Interviewer: How does a small protein grip a surface crowded with charges of both signs, where water competes for every polar contact? That is the problem at this site on a heavy-metal chelation domain-containing protein from Methanococcus maripaludis.

The target sequence: MIVDNLADKTLEILKNGDKLTLKEYSIAIPYAYVIVEGEKGVKMGVSMVLDSKCHYRRDFDETSLESIIECAKGYNLTERTLAMAAINAVSQYYIDFTESKNEDVLDLIVSDKDIKKIGFVGNIAPVVNELREIEGKNYEIYVFERNSSSCGAELIDDTFEYRLLPEMDAVVITGTTLVNDTIDFVLERSKNAKLKILTGPTAQINPDFLKNSGITHTASTRVINIDKTVTDLKHGSSFGIFSRNSSKYSMKVKDNNE

The starting minibinder: MKEIKTLEIELERDGELVTVLLKYDASKGKRVSEFKSDPFEALGSTYEANVKFYVDDDGNISKRLTINDLDDDSDDSISVSKKFKKLSMKVVE

Predicted complex (target, then binder):
Amino acid sequence: MIVDNLADKTLEILKNGDKLTLKEYSIAIPYAYVIVEGEKGVKMGVSMVLDSKCHYRRDFDETSLESIIECAKGYNLTERTLAMAAINAVSQYYIDFTESKNEDVLDLIVSDKDIKKIGFVGNIAPVVNELREIEGKNYEIYVFERNSSSCGAELIDDTFEYRLLPEMDAVVITGTTLVNDTIDFVLERSKNAKLKILTGPTAQINPDFLKNSGITHTASTRVINIDKTVTDLKHGSSFGIFSRNSSKYSMKVKDNNE
Amino acid sequence: MKEIKTLEIELERDGELVTVLLKYDASKGKRVSEFKSDPFEALGSTYEANVKFYVDDDGNISKRLTINDLDDDSDDSISVSKKFKKLSMKVVE
């Protein structure tokens, strides 16, 4: 399972790398966050809280970064969200951003002549809308959303991912598939796609931890002003608001022998 | 060697037409490039058009238009762009 492997790699780097301390965590709507500090500075990871009817009891050690990360292997969606925020915080501490590109998902897709069919796992509406407005392209766009409340014809229930994902040339995958553990299924069905891009604020994962996963790129945000971001998140702000204190980036996942 | 061209962008908002001129470097060799118009005014606010150009391996050109509000940064470019209807985007002499 990809998420179990992410947790294990994160725990390994905590054991063998810089000493990181847990400075703060929060579980708020719509985003949880974790703040860590080491010799290289202070870093923040975020993760989207999914709708869950499970009672949250804090059955982990609230002072232990490692205990929080272990929750990524559990079945409580809220605890998995917090664990992903912690994994993201550790990832953001170790990513060498001098190797990142200021390229977004659109740039990766539009510059490739062979991409015609694009699947979105999760309704990333701004990106979907921009792809439809590209002059010179005529994409077939499939947007998969669980139990969609939209009356629009543009959203396809995620039960059709099994049938349609194998036909996609590129697949754009929300980081929330890490929280609900659907990422392995999505990647297994997306093997024919040239691009498999993990994106969104929950996708702050170190690309080195994604080697040989089938993910080709990560496209997420780096929090620049932690204090202003914390203020926004405490107020329940959407990504459109709190991302004003962040910087967009993309990174290629480099497999061994590449 | 630079090859400066002008893109004429015709927009509509609330029944009013707005014409925006955007100069860009059409010289070969760049897969992705991005150019901004001079500021333009509509309904009491100042805006800027931004066009990103893509060139694929076959030399085909694709374009992405976005519009930014220069007076109010509380809206993102996608929300601002939706306030305008793009009527045309053409290369002119």

Designer: Every structure and outcome here is a computational prediction, not a measurement. Each variant is compared with the best design so far, and its swaps carry forward only if it ranks higher.

Interviewer: What does Tyr54Ile do in the binder?

Designer: Tyr54, on strand 5, hydrogen-bonds to target Asp107 and rests against it and Val110. The variant ranks lower, with no reliable placement on the target. Isoleucine lacks both the hydroxyl and the ring, which probably suit this partly polar patch.

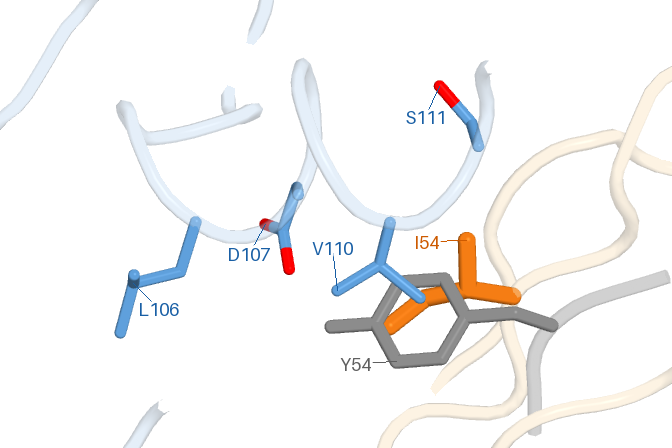
Tyr54Ile, with the old side chain gray, the new one orange, and target Leu106, Asp107, Val110 and Ser111 blue. These views use one predicted model apiece and draw its polar contacts as dashes; the text counts only contacts that most of the models share.

Interviewer: And Asp56Ile, on the same strand?

Designer: Asp56 lies against target Lys113. This one ranks far lower, and its docking is uncertain. An acid plausibly suits the lysine's surroundings better than a hydrocarbon does.

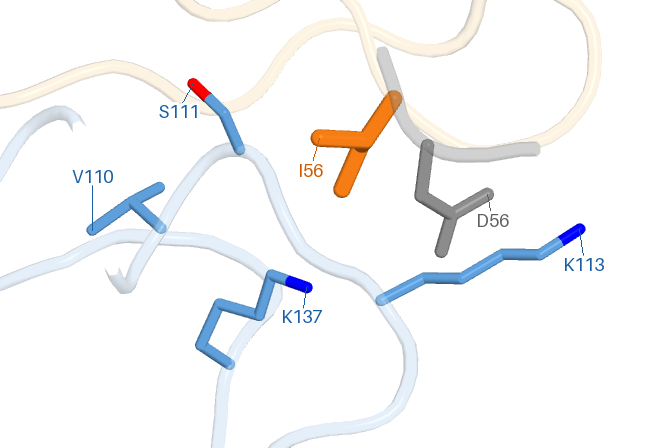
Asp56Ile with target Val110, Ser111, Lys113 and Lys137.

Interviewer: What about Ser62Arg?

Designer: Ser62, on strand 6, touches target Lys137. Arginine ranks far lower and leaves no trustworthy binding arrangement. Its bulk, or its positive charge beside the lysine, may be responsible.

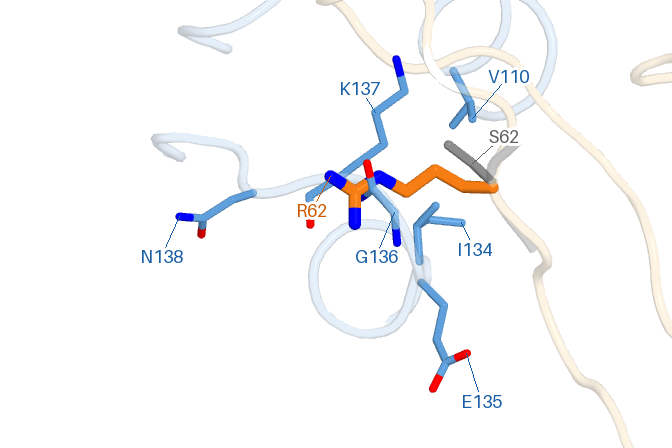
Ser62Arg laid onto the earlier design's pose, with target Val110, Ile134, Glu135 and Lys137.

Interviewer: How does Met89Leu fare?

Designer: Met89, on strand 7, leans on target Glu135. The variant ranks about the same, so methionine stays. Leucine only grazes Glu135, while binder Arg31 gains packing against target Ser111. The methionine contact seems to matter little.

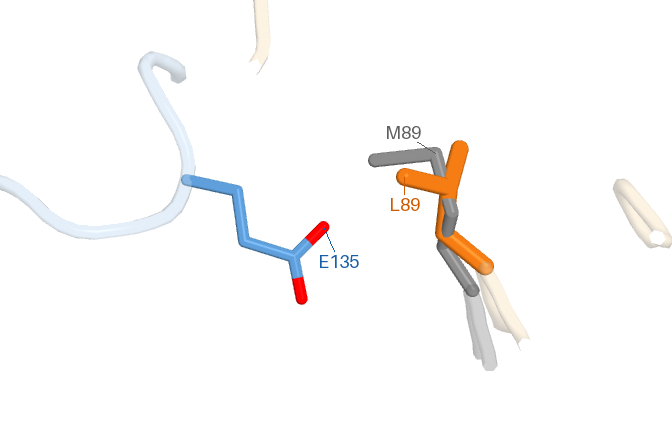
Met89Leu with target Glu135.

Interviewer: What happens with Lys52Ala+Asp58Ser?

Designer: Lys52, on strand 5, forms a salt bridge with target Asp107, and loop residue Asp58 touches target Lys113. Together the swaps rank far lower, with no dependable placement. Losing complementary charges is a likely cause, but neither swap can be singled out.

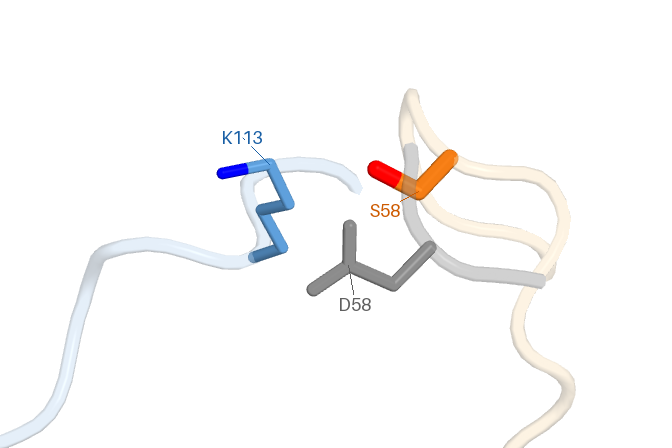
Asp58Ser with target Lys113.

Interviewer: And Ile78Val?

Designer: Ile78, in helix 1, sits against target Pro126 and Glu130. The ranking is essentially unchanged, and isoleucine stays. The shorter valine keeps only Glu130, suggesting that the proline contact is dispensable.

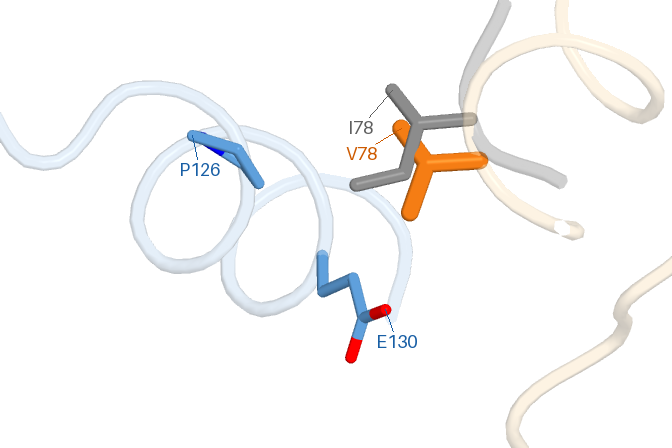
Ile78Val with target Pro126 and Glu130.

Interviewer: What does Gly29Leu do?

Designer: Gly29 is in a loop with no persistent target contact. The variant ranks higher and becomes the best design so far. Leucine makes no lasting contact either, but nearby binder Arg31 gains a salt bridge to target Glu103. It also trades its hydrogen bond to the backbone of target Ser111 for one to the side chain, plus packing. Binder Ile78 loses target Glu130. Replacing flexible glycine may steady the loop and help position Arg31.

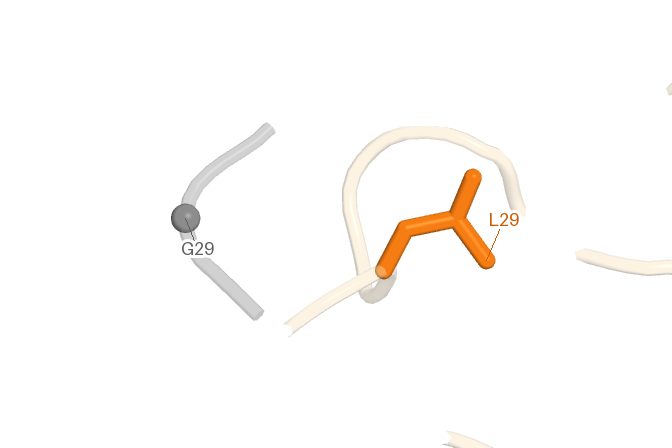
Gly29Leu, with the old binder laid onto the new pose and no target residue near enough to draw.

Interviewer: How about Val32Phe+Ser62Asp?

Designer: Val32, on strand 3, brushes target Glu103, Asp107 and Ser111, while Ser62 meets target Lys137. The pair ranks far lower, and the binder's position becomes unclear. The ring could crowd the interface, or aspartate could fit poorly; this variant cannot distinguish them.

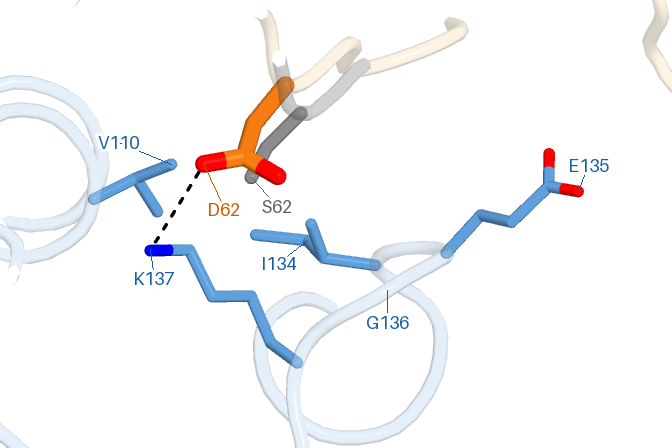
Ser62Asp with target Val110, Ile134, Glu135 and Lys137.

Interviewer: And Ser62Ala?

Designer: Serine again starts against target Lys137. Alanine ranks higher and joins Leu29 in the best design so far. It keeps the lysine contact, and binder Ile78 regains target Glu130. With target Val110 and Ile134 nearby, a methyl group may fit more comfortably than a hydroxyl that must shed water.

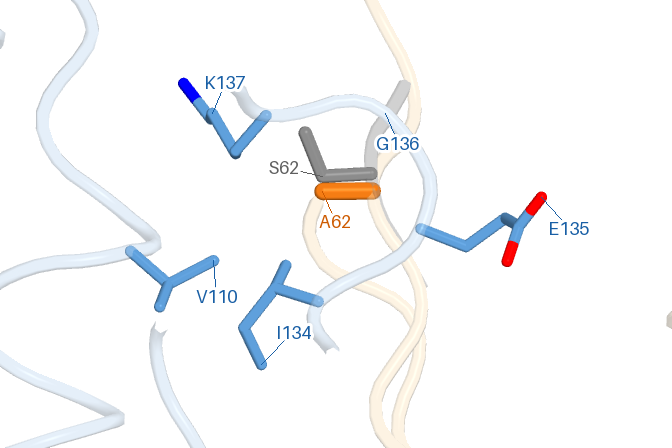
Ser62Ala with target Val110, Ile134, Glu135 and Lys137.

Interviewer: What comes of Lys52Gly+Arg64Gln?

Designer: Lys52 pairs with target Asp107. Arg64, on strand 6, bridges to target Asp104, Asp107 and Glu130 and lies against Leu106 and Ile134. The variant ranks far lower, without a credible docking. It removes positive charge facing an acidic cluster, and glycine may also loosen the strand, though each swap's share is unknown.

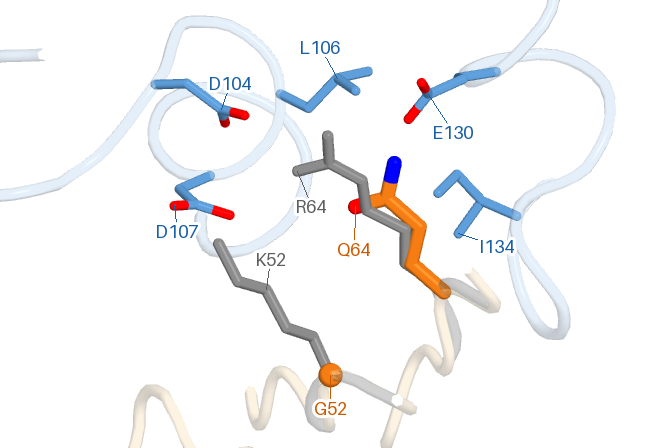
Lys52Gly+Arg64Gln laid onto the earlier design's pose, with target Asp104, Leu106, Asp107, Glu130 and Ile134.

Interviewer: What about Ala62Asp?

Designer: Ala62 rests on target Lys137. Aspartate ranks far lower, with no reliable placement, so it does harm even without Val32Phe. Although a neighbouring lysine might seem to invite an acid, both charges have now fared badly here. The spot is probably too tight or sheltered for them.

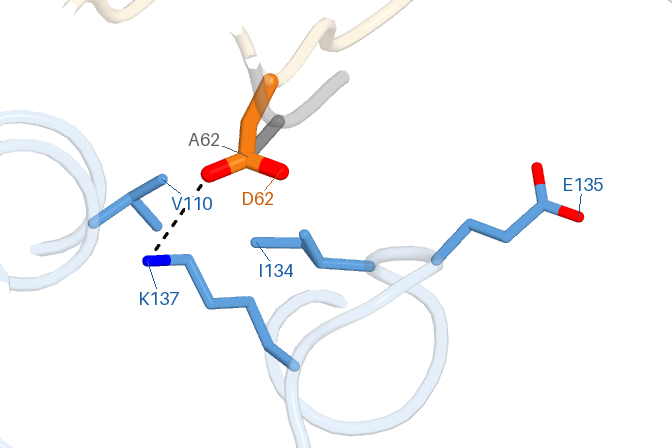
Ala62Asp with target Val110, Ile134, Glu135 and Lys137.

Interviewer: And next door, Lys63Arg?

Designer: Lys63 makes a backbone-to-backbone hydrogen bond with target Glu135. The variant ranks about level and is not kept. Arginine preserves that bond and adds a salt bridge to Glu135, but binder Lys86 loses its own, so the changes may cancel.

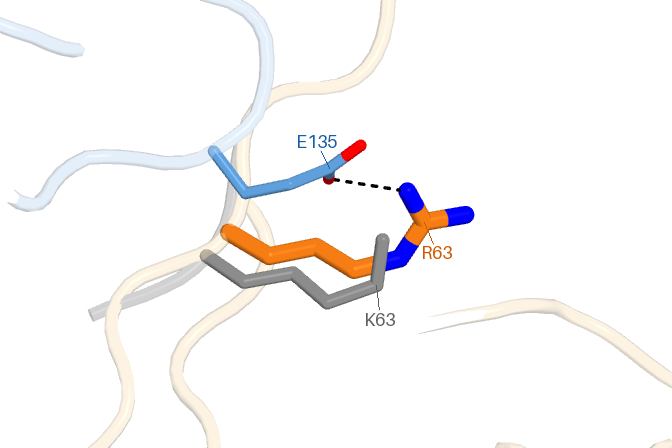
Lys63Arg with target Glu135.

Interviewer: How does Ala62Val+Ile78Asn do?

Designer: Ala62 touches target Lys137, and Ile78 covers target Pro126 and Glu130. This combination ranks far lower. Valine adds contact with target Val110, while asparagine only skims isoleucine's former partners. The backbone of binder Ser74 gains a hydrogen bond to target Arg244, but target Glu135 loses its backbone bond with binder Lys63 and its packing with Met89. Branched valine may pry the strand away, asparagine may pack poorly, or both.

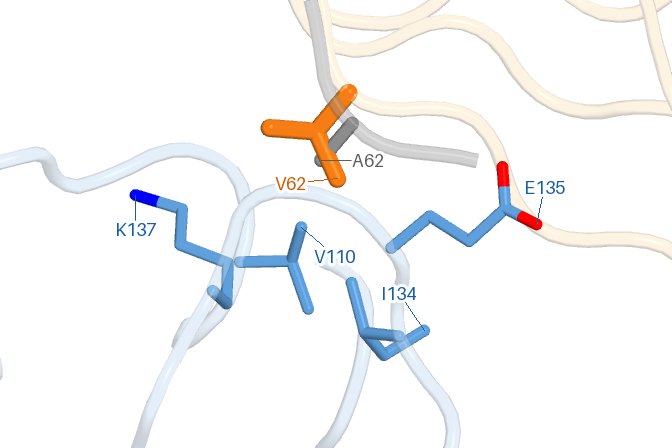
Ala62Val with target Val110, Ile134, Glu135 and Lys137.

Interviewer: What about Lys52Tyr+Lys86Ala?

Designer: Lys52 bridges to target Asp107. Lys86, on strand 7, bridges to target Glu135 and hydrogen-bonds to the backbone of Glu133. The result ranks lower. Neither replacement holds a steady contact, and binder Arg64 loses its bridges to target Asp104 and Glu130, although binder Lys63 gains one to Glu135. Reduced charge pairing is a plausible explanation, with either swap possibly responsible.

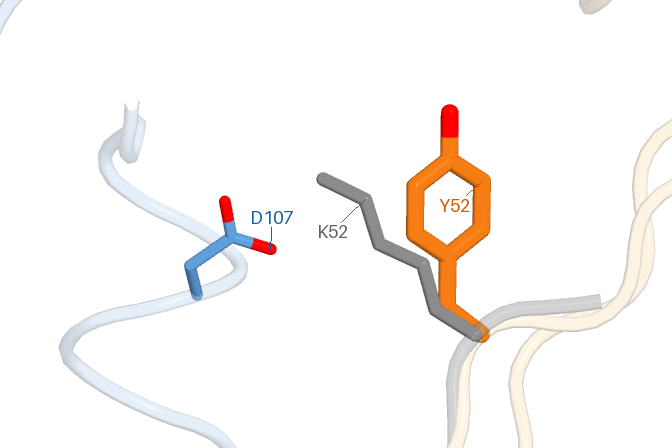
Lys52Tyr with target Asp107.

Interviewer: And Asp57Gln+Ile78Arg?

Designer: Loop residue Asp57 scarcely reaches target Lys113, and Ile78 contacts target Pro126 and Glu130. The pair ranks higher, so both enter the best design so far. Gln57 nestles against target Asp112 and Lys113, hydrogen-bonding to the former and to the latter's backbone. Arg78 keeps the packing and adds a salt bridge to Glu130, despite nearing positively charged target Lys248. Binder Asp56 also gains a bridge to target Lys137. The added polar contacts probably help, but neither swap can take sole credit.

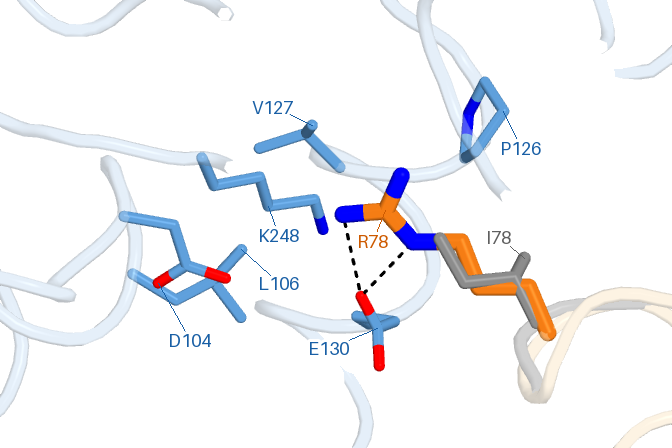
Ile78Arg with target Asp104, Pro126, Glu130 and Lys248.

Interviewer: What does Ser74Asp do?

Designer: Ser74, in a loop, lightly touches target Arg244. The ranking hardly moves, so serine stays. Aspartate forms no persistent contact, perhaps because it remains in water instead of pairing with the arginine.

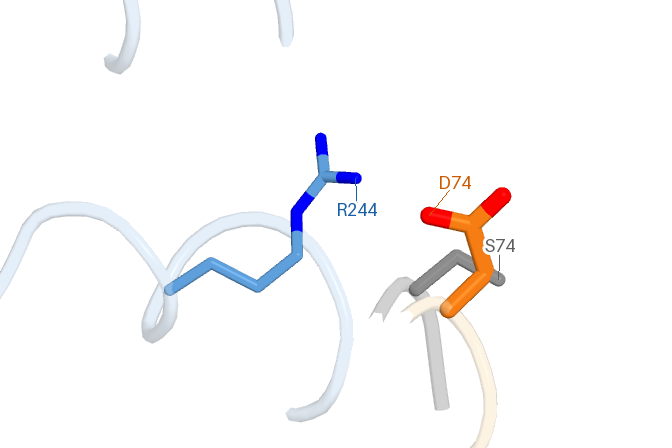
Ser74Asp with target Arg244.

Interviewer: Which design is best overall?

Designer: The one carrying Gly29Leu+Asp57Gln+Ser62Ala+Ile78Arg. It ranks far higher than the start, and its interface is predicted with confidence.

Its sequence: MKEIKTLEIELERDGELVTVLLKYDASKLKRVSEFKSDPFEALGSTYEANVKFYVDQDGNIAKRLTINDLDDDSDDSRSVSKKFKKLSMKVVE

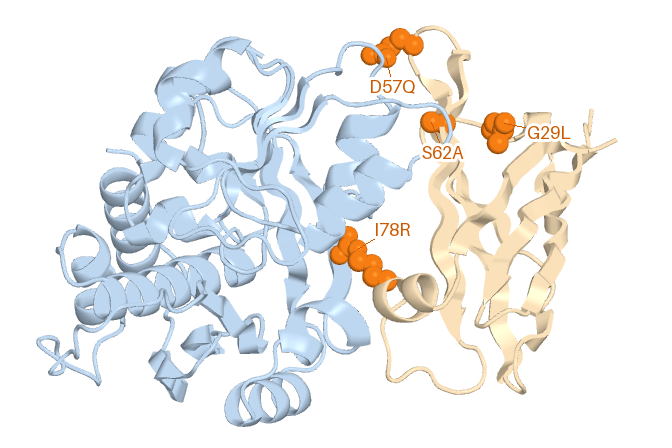
The whole final complex, with the target pale blue, the binder pale orange, and side chains that differ from the start as orange spheres.

Interviewer: So what does this target want from a binder?

Designer: The predictions favor positive side chains facing the target's acids: binder Lys52 at Asp107, Arg64 among Asp104, Asp107 and Glu130, Lys86 at Glu135, and Arg31 at Glu103. That advice rests on contacts and combined swaps, so their individual weights are unknown. Single swaps support tyrosine at binder position 54, aspartate at 56 near the target's lysines, and small, uncharged alanine at 62, beside the backbone bond from binder Lys63 to target Glu135.

They also favor leucine over glycine at binder position 29, outside the contact surface, and hydrogen-bonding glutamine at 57 together with arginine at 78, which both packs and pairs charges. They argue against arginine or aspartate at 62, isoleucine at 54 or 56, Val62 combined with Asn78, and stripping positive charge from the binder face that meets the target's acidic cluster.